# A minibinder on an N-acetyltransferase domain

The surface covered by this 67-residue minibinder belonged to an N-acetyltransferase domain-containing protein. It comprised a helix bearing both hydrophobic and acidic side chains, neighbouring loops with accessible backbone, and parts of several strands. All structures and binding outcomes described here were predicted rather than measured.

Target sequence: MCAYACKGHIPPLESPRLRLRKMETGDAATMFACWSDPEVHRYMNLTGMSGREDAEDMIELLNELAKTEDALRWGIELKENGKLIGSCGFNYWQTKGAYKAEIGYELAKSYWRKGYMSEALRLILSFGYGTIRLNRMEALVDPRNTGSQALLSSMGWTQEGLLRQVQHTSTGFKDMLMYSLLHEEWLRLEAKRNAVSV

Starting binder: MSKKKKKKKKAAKEFRKLLKKLQKKLKNGEPISWGELLQLFKLFKELNEGYREDFMKIYNQLFGYIF

The predicted pose of the binder on its target:
């Protein structure tokens, strides 16, 4: 059973400053600049991109994975200038058993620490809990990635613990911090945010 | 053997060869390039869904980790 009737369609999501949308081949130059930045891909087990053509192919790959519901990745567009500033989405999800997804995200360095990623993640959390009907969101974070740790903590995620040597990389076995957010916790956080506006 | 069937058999051989190479790299902690991942994807697209699980195992180990 399809979780949200994807069928070659990545549903747009909007916030005051952002539009989350399907990436297009015309976005390749912008995404190449983002994905080839060593600061952005530091914690990935990949080497840098060799050219814009790789970004075009990656956009095609991500869109194909959405058609089969294997993964779902939105480009993050800044409304003020129509420019992509990063991407975010679900690396996978389960609609049986634990009803969970793992999130992934990156943002071009010049847009860090301006609240853009938390704004984008709230959109995909709302989608995952409301439309896909998930119960648990997970994120694996490198212990050295203090930026991502601060982001998730500020959004009310729970650091569950250190998964020892869960990943083998070019520099050896790596520990990863498990972060989670439950649907009930998200509902309480959103209710609190809305109550403050009154 | 038809031209289409012969091309698919060649692509399957190339996919399995590249897959084994990349699996060995991951086992040894060696970095994988974007080009290698995308080459595996291009080969997978020429094949049936029977190769999807093998591709997704490689993809899930590489892309989507939080930066």
């Amino acid at each position: 059973m399809c979780a949200y009737a994807c069928k070659g369609h990545i549903p747009p999501l909007e916030s005051p400053r952002l539009r989350l949308r399907k990436m297009e081949t015309g976005d390749a130059a912008t995404m190449f600049a983002c994905w080839s930045d060593p600061e952005v891909h530091r914690y990935m087990n990949l080497t840098g991109m060799s050219g814009r053509e790789d970004a075009e192919d990656m956009i095609e790959l991500l869109n194909e994975l959405a058609k089969t519901e294997d993964a779902l990745r939105w480009g993050i567009e800044l409304k003020e200038n129509g420019k992509l500033i990063g991407s975010c989405g679900f690396n996978y999800w389960q609609t049986k058993g634990a009803y969970k997804a793992e999130i992934g995200y990156e943002l071009a360095k010049s847009y860090w620490r301006k609240g853009y990623m938390s704004e984008a993640l709230r959109l995909i959390l709302s989608f995952g809990y409301g439309t896909i009907r998930l119960n648990r969101m997970e994120a694996l974070v490198d212990p050295r990635n203090t930026g991502s740790q601060a982001l998730l903590s500020s959004m009310g995620w729970t650091q569950e613990g250190l998964l020892r040597q869960v990943q083998h990389t070019s520099t050896g076995f790596k520990d990863m911090l498990m972060y989670s957010l439950l649907h009930e916790e998200w509902l309480r956080l959103e209710a609190k945010r809305n109550a403050v506006s009154v | 053997m038809s031209k289409k069937k012969k091309k698919k058999k060649k692509a399957a051989k190339e996919f399995r060869k590249l897959l084994k190479k990349l699996q060995k790299k991951l086992k040894n902690g060696e970095p994988i390039s974007w080009g290698e991942l995308l080459q595996l994807f291009k080969l997978f697209k020429e094949l049936n869904e029977g190769y999807r699980e093998d591709f997704m195992k490689i993809y899930n180990q590489l892309f989507g980790y939080i930066f």

Each trial made one or more replacements in the current lead, the best binder up to that point.

## The tail and the central turn

In trial 1, G64R ranked higher than the starting design and was kept. The glycine in the binder's tail had only grazed target N91 and E102. Arginine lay against target L140 and formed a salt bridge with E102, a charge pairing that plausibly explained the gain.

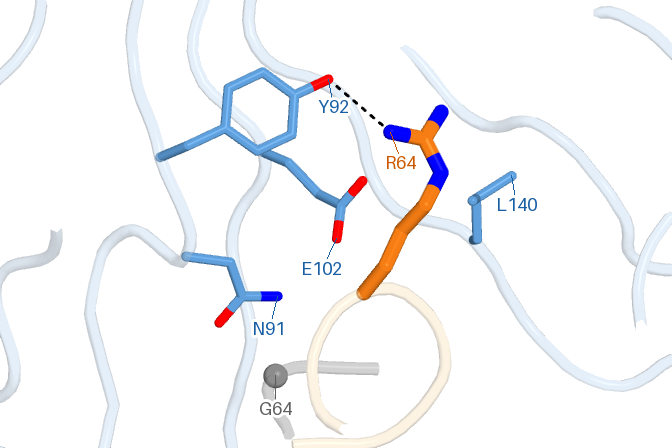
G64R near target N91, Y92, E102 and L140, with the old binder overlaid on the new pose (old side chain gray, new orange, target blue). Throughout, dashed lines are the polar contacts of just the one model drawn; the text counts only contacts that most of the models share.

Trial 2 combined G29L, W34R, G35Y and N60L, and ranked lower. Binder position 29 lost its backbone hydrogen bond with target S170. Binder W34 had covered target M44, L46, G48, M49 and M58, whereas arginine retained only L46 and M58. Positions 35 and 60 gained nothing. A charge probably suited this hydrophobic patch poorly, though losing a flexible glycine may also have mattered.

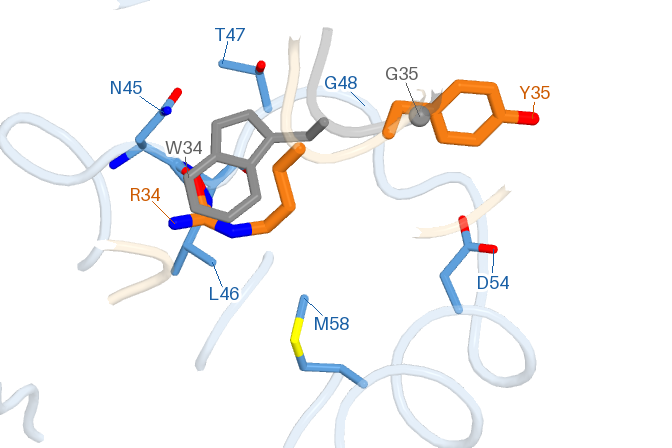
W34R and G35Y near target N45, L46, T47, G48, D54 and M58, with the old binder overlaid.

With F63M, I66W and F67Q, trial 3 ranked higher, and all three were carried forward. Binder I66 had touched only target M44. Tryptophan reached target W35, M44, M58, L62 and R73 and hydrogen-bonded to E106, largely taking over the site of binder F67. The new Q67 bonded to the backbone of target L140, while M63 stayed against target M58. The tail seemed to benefit from this joint rearrangement.

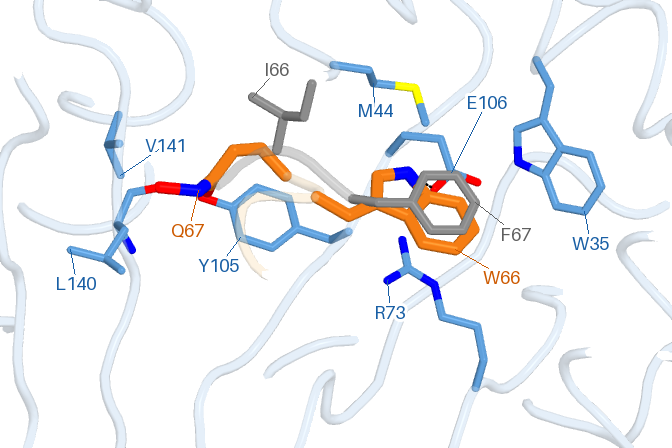
F67Q and I66W among target W35, M44, R73, Y105, E106, L140 and V141.

K27T, I32T, W34R and L38M ranked far lower in trial 4. The threonines lost backbone-mediated hydrogen bonds to target H168 and T47, R34 gave up target M44 and G48, and M38 lost target D54. Arginine at 34 again accompanied a decline, but its share could not be separated.

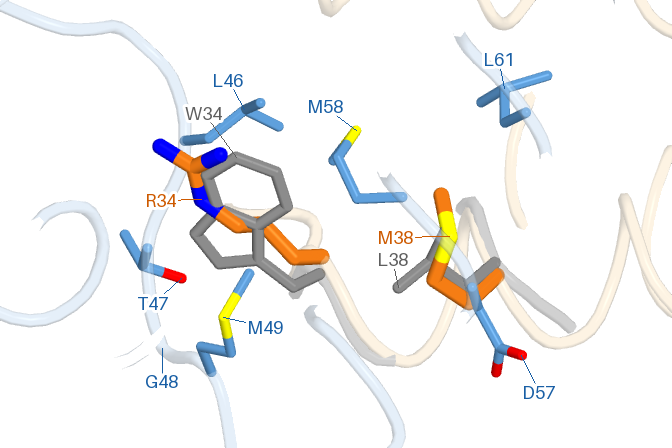
W34R and L38M beside target L46, T47, G48, M49, D57, M58 and L61.

Trial 5, I32V alone, ranked about level with the current lead and was not adopted. Valine preserved both the contact with target L46 and the backbone bond with T47, so isoleucine's extra carbon appeared dispensable.

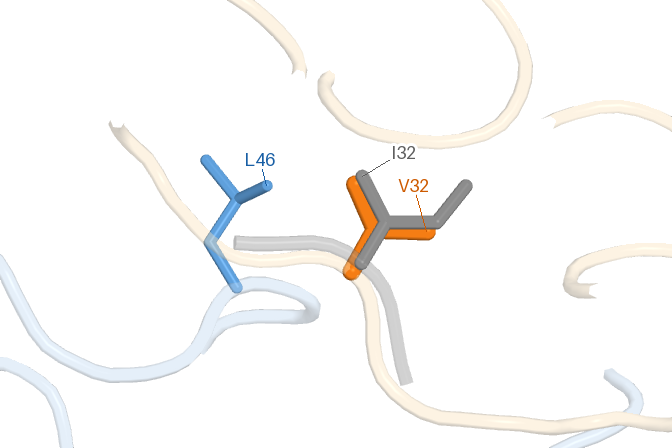
I32V beside target L46.

## The helical face and its borders

Trial 6 brought together I32V, F41W, N60Y and Y65G, ranked higher, and became the current lead. Binder V32 kept the same contacts, and W41 lay on target L61 and E64. Where N60 had lacked a steady partner, tyrosine met target Y92 and hydrogen-bonded to the backbone of D70. G65 surrendered tyrosine's contacts with target L140, Q167 and M176, but its backbone bonded to E102. The added hydrogen bonds may have helped, although no single replacement could be credited.

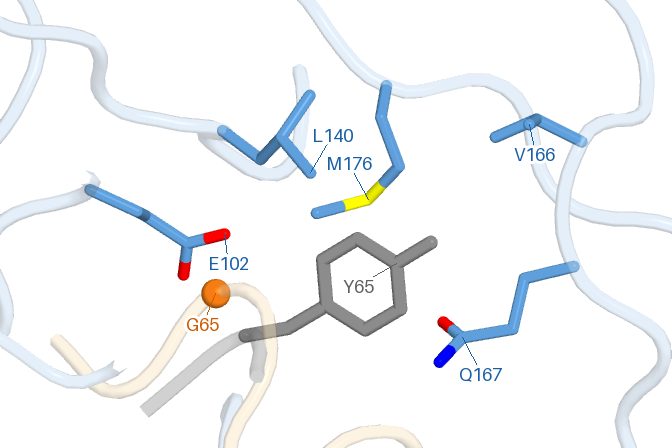
Y65G near target E102, L140, V166, Q167 and M176.

L19H, S33T, L38F and R52W ranked lower in trial 7. Binder position 19 remained off the interface, 33 stayed marginal, and F38 kept leucine's partners. W52 exchanged a salt bridge with target D70 for a hydrogen bond and contact with L65 and T68. The lost charge pairing, or packing lost elsewhere by binder W34, L37 and W66, could have been responsible.

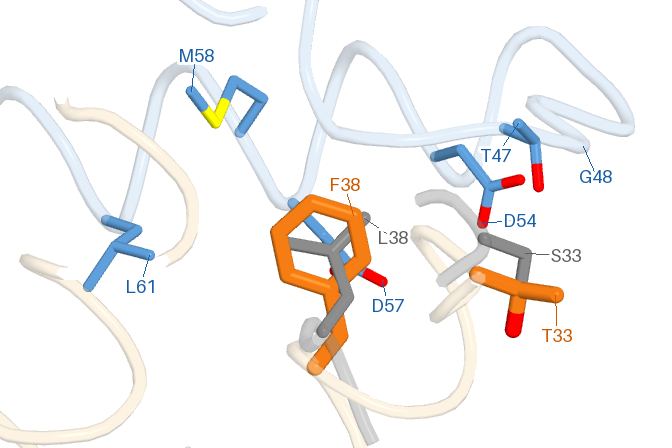
L38F and S33T near target T47, G48, D54, D57, M58 and L61.

In trial 8, W34H, G35H, K45H and M63T lowered the ranking. Binder H34 and H35 made hydrogen bonds to target G48 and D54, respectively. However, positions 34 and 63 both left target M58, and H45 lost lysine's salt bridge with target E60. New polar contacts apparently did not repay those losses.

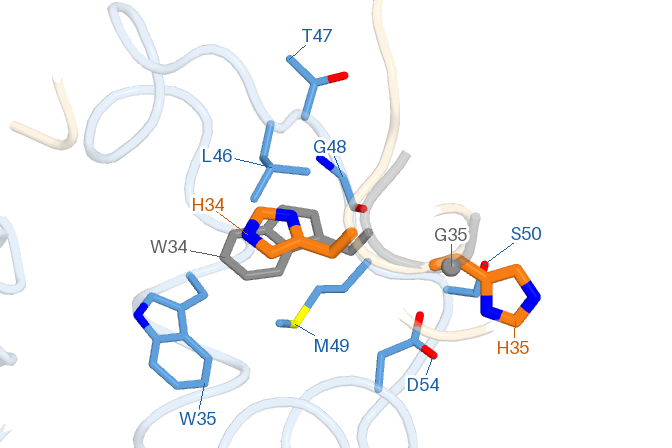
W34H and G35H beside target W35, L46 through S50, and D54.

L37F left the ranking essentially unchanged in trial 9, so the current lead stood. Phenylalanine kept target L46 and added L61, but binder Y59 lost its own contact with L61. Packing may simply have been redistributed.

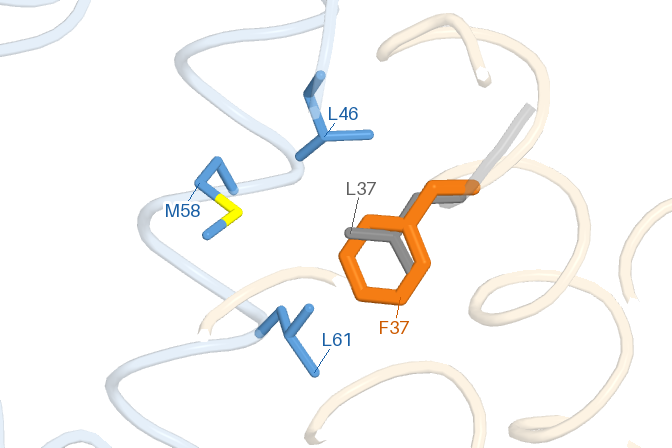
L37F near target L46, M58 and L61.

## Around target M44, L46 and M58

Trial 10, with W34F, R52H, R64N and W66I, ranked lower. Binder F34 lost target W35, H52 held target D70 by a hydrogen bond instead of a salt bridge, and N64 left target N45 and L140 for Q167. Of tryptophan's many partners, I66 kept only target M44. Vacating that site was a likely, though unisolated, cost.

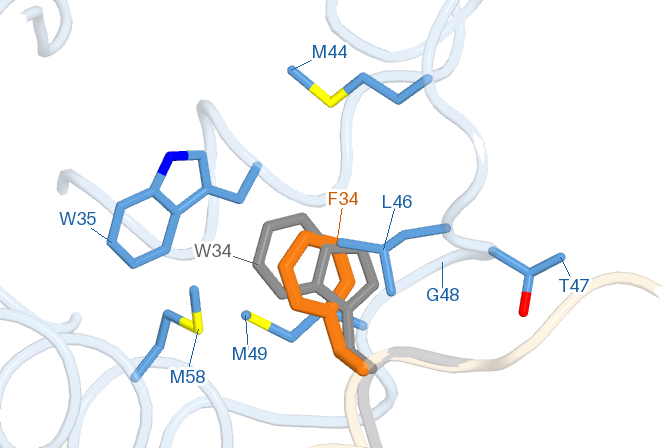
W34F among target W35, M44, L46 through M49, and M58.

The combination of V32I, K42R, Y59L and L62F ranked lower in trial 11. Binder R42 added a salt bridge with target D54 to the one with D57. Against that, I32 loosened from target L46 and T47, L59 lost target L61, and F62 lost a backbone bond to target N45. These scattered losses seemed to outweigh the extra charge pairing.

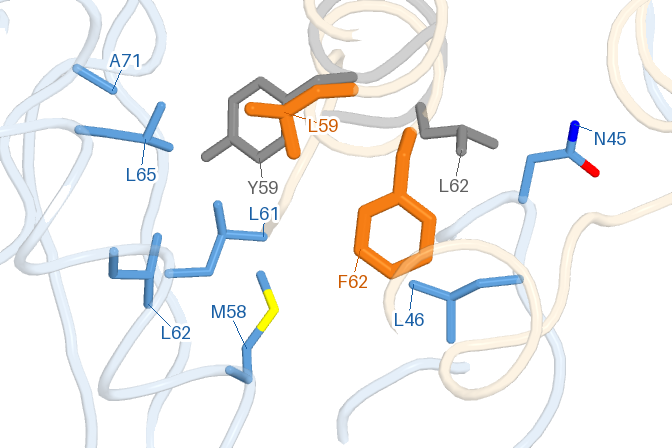
Y59L and L62F near target N45, L46, M58, L61, L62, L65 and A71.

## Around target L61 and out to the loops

S33T, W41F and M56L ranked about the same as the current lead in trial 12 and were not retained. Binder T33 remained peripheral, and L56 kept target D70 while losing L65. F41 covered target E60, L61 and E64, suggesting that a smaller aromatic ring could serve here.

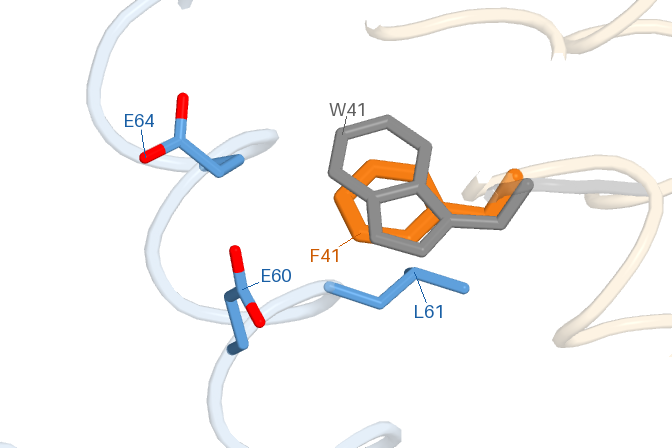
W41F against target E60, L61 and E64.

Trial 13 introduced Q23K, L37F, R52W and M63F and roughly tied with the current lead, which stayed. Binder K23 found no steady partner, and F37 shifted from target L46 to L61. W52 traded the salt bridge with target D70 for L65 and T68, while F63 added target M44 and L46. Gains may have offset losses, and that salt bridge was evidently dispensable in this combination.

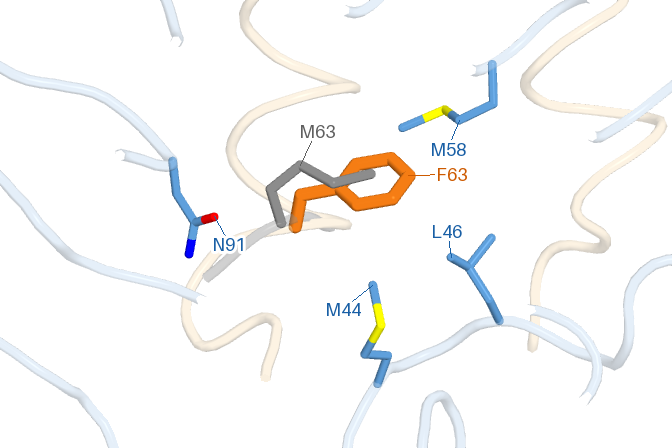
M63F among target M44, L46, M58 and N91.

In trial 14, K27N made no appreciable difference to the ranking and was set aside. The hydrogen bond to target H168 came from the binder's backbone, and asparagine preserved it. Threonine had lost it in trial 4, though amid other replacements.

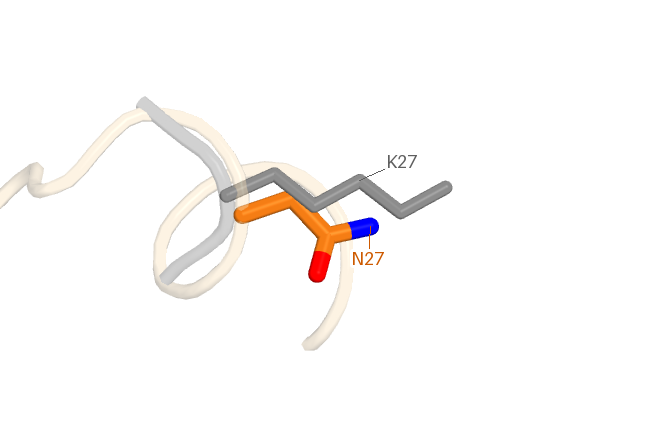
K27N, with no target residue near enough to be drawn.

W41L, alone in trial 15, ranked far lower. Leucine still touched target L61 but no longer reached E64, and binder W34 and L37 also lost contacts. Since phenylalanine had been tolerated, a broad aromatic face probably served to span this part of the target helix and seat the binder's second helix.

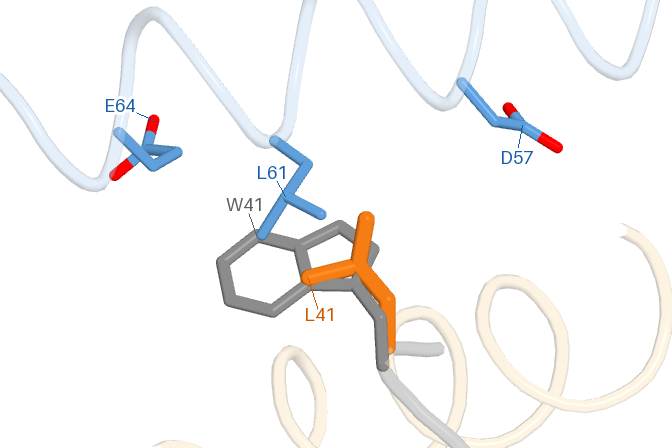
W41L beside target D57, L61 and E64.

Trial 16 tested S33T by itself, which ranked on a par with the current lead and was not kept. Both side chains merely brushed the target loop around L46 and T47. This suggested that the decline in trial 7 had involved its other replacements.

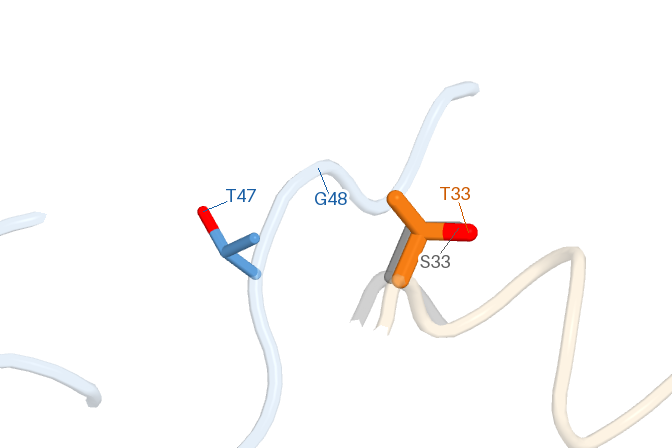
S33T near target T47 and G48.

## The interface as a whole

The best design came from trial 6 and ranked far higher than the start, with a confidently predicted interface. It carried I32V, F41W, N60Y, F63M, G64R, Y65G, I66W and F67Q.

Final binder: MSKKKKKKKKAAKEFRKLLKKLQKKLKNGEPVSWGELLQLWKLFKELNEGYREDFMKIYYQLMRGWQ

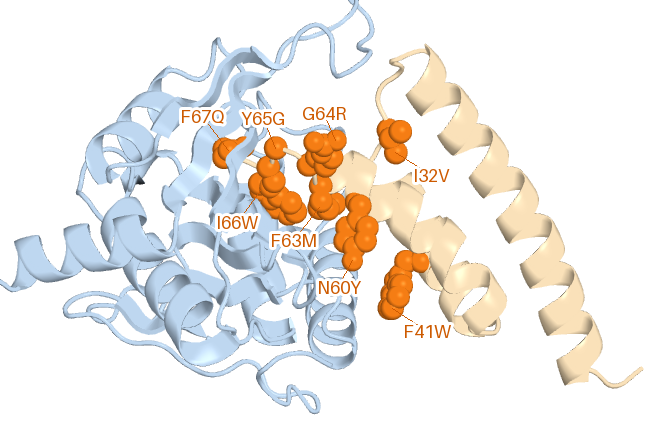
The final complex, with the target pale blue, the binder pale orange and side chains differing from the start as orange spheres.

The predictions favored a hydrophobic core with polar edges. Single replacements gave the clearest evidence, supporting an aromatic ring at binder position 41, over target L61 and E64, and arginine rather than glycine at 64. Combined replacements pointed to tryptophans at 34 and 66, both against target W35 and M58, accompanied by binder Y59, Y60, G65 and Q67. Valine or isoleucine suited position 32, and methionine or phenylalanine suited 63.

Around that core, the favored designs kept backbone hydrogen bonds to target T47, H168 and S170, and set positive side chains at binder 42, 45 and 52 opposite target D57, E60 and D70. The predictions argued against leucine at 41 and, less directly, against arginine or smaller rings at 34, shrinking 66, or exchanging hydrophobic contact with target M58 for extra polar bonds.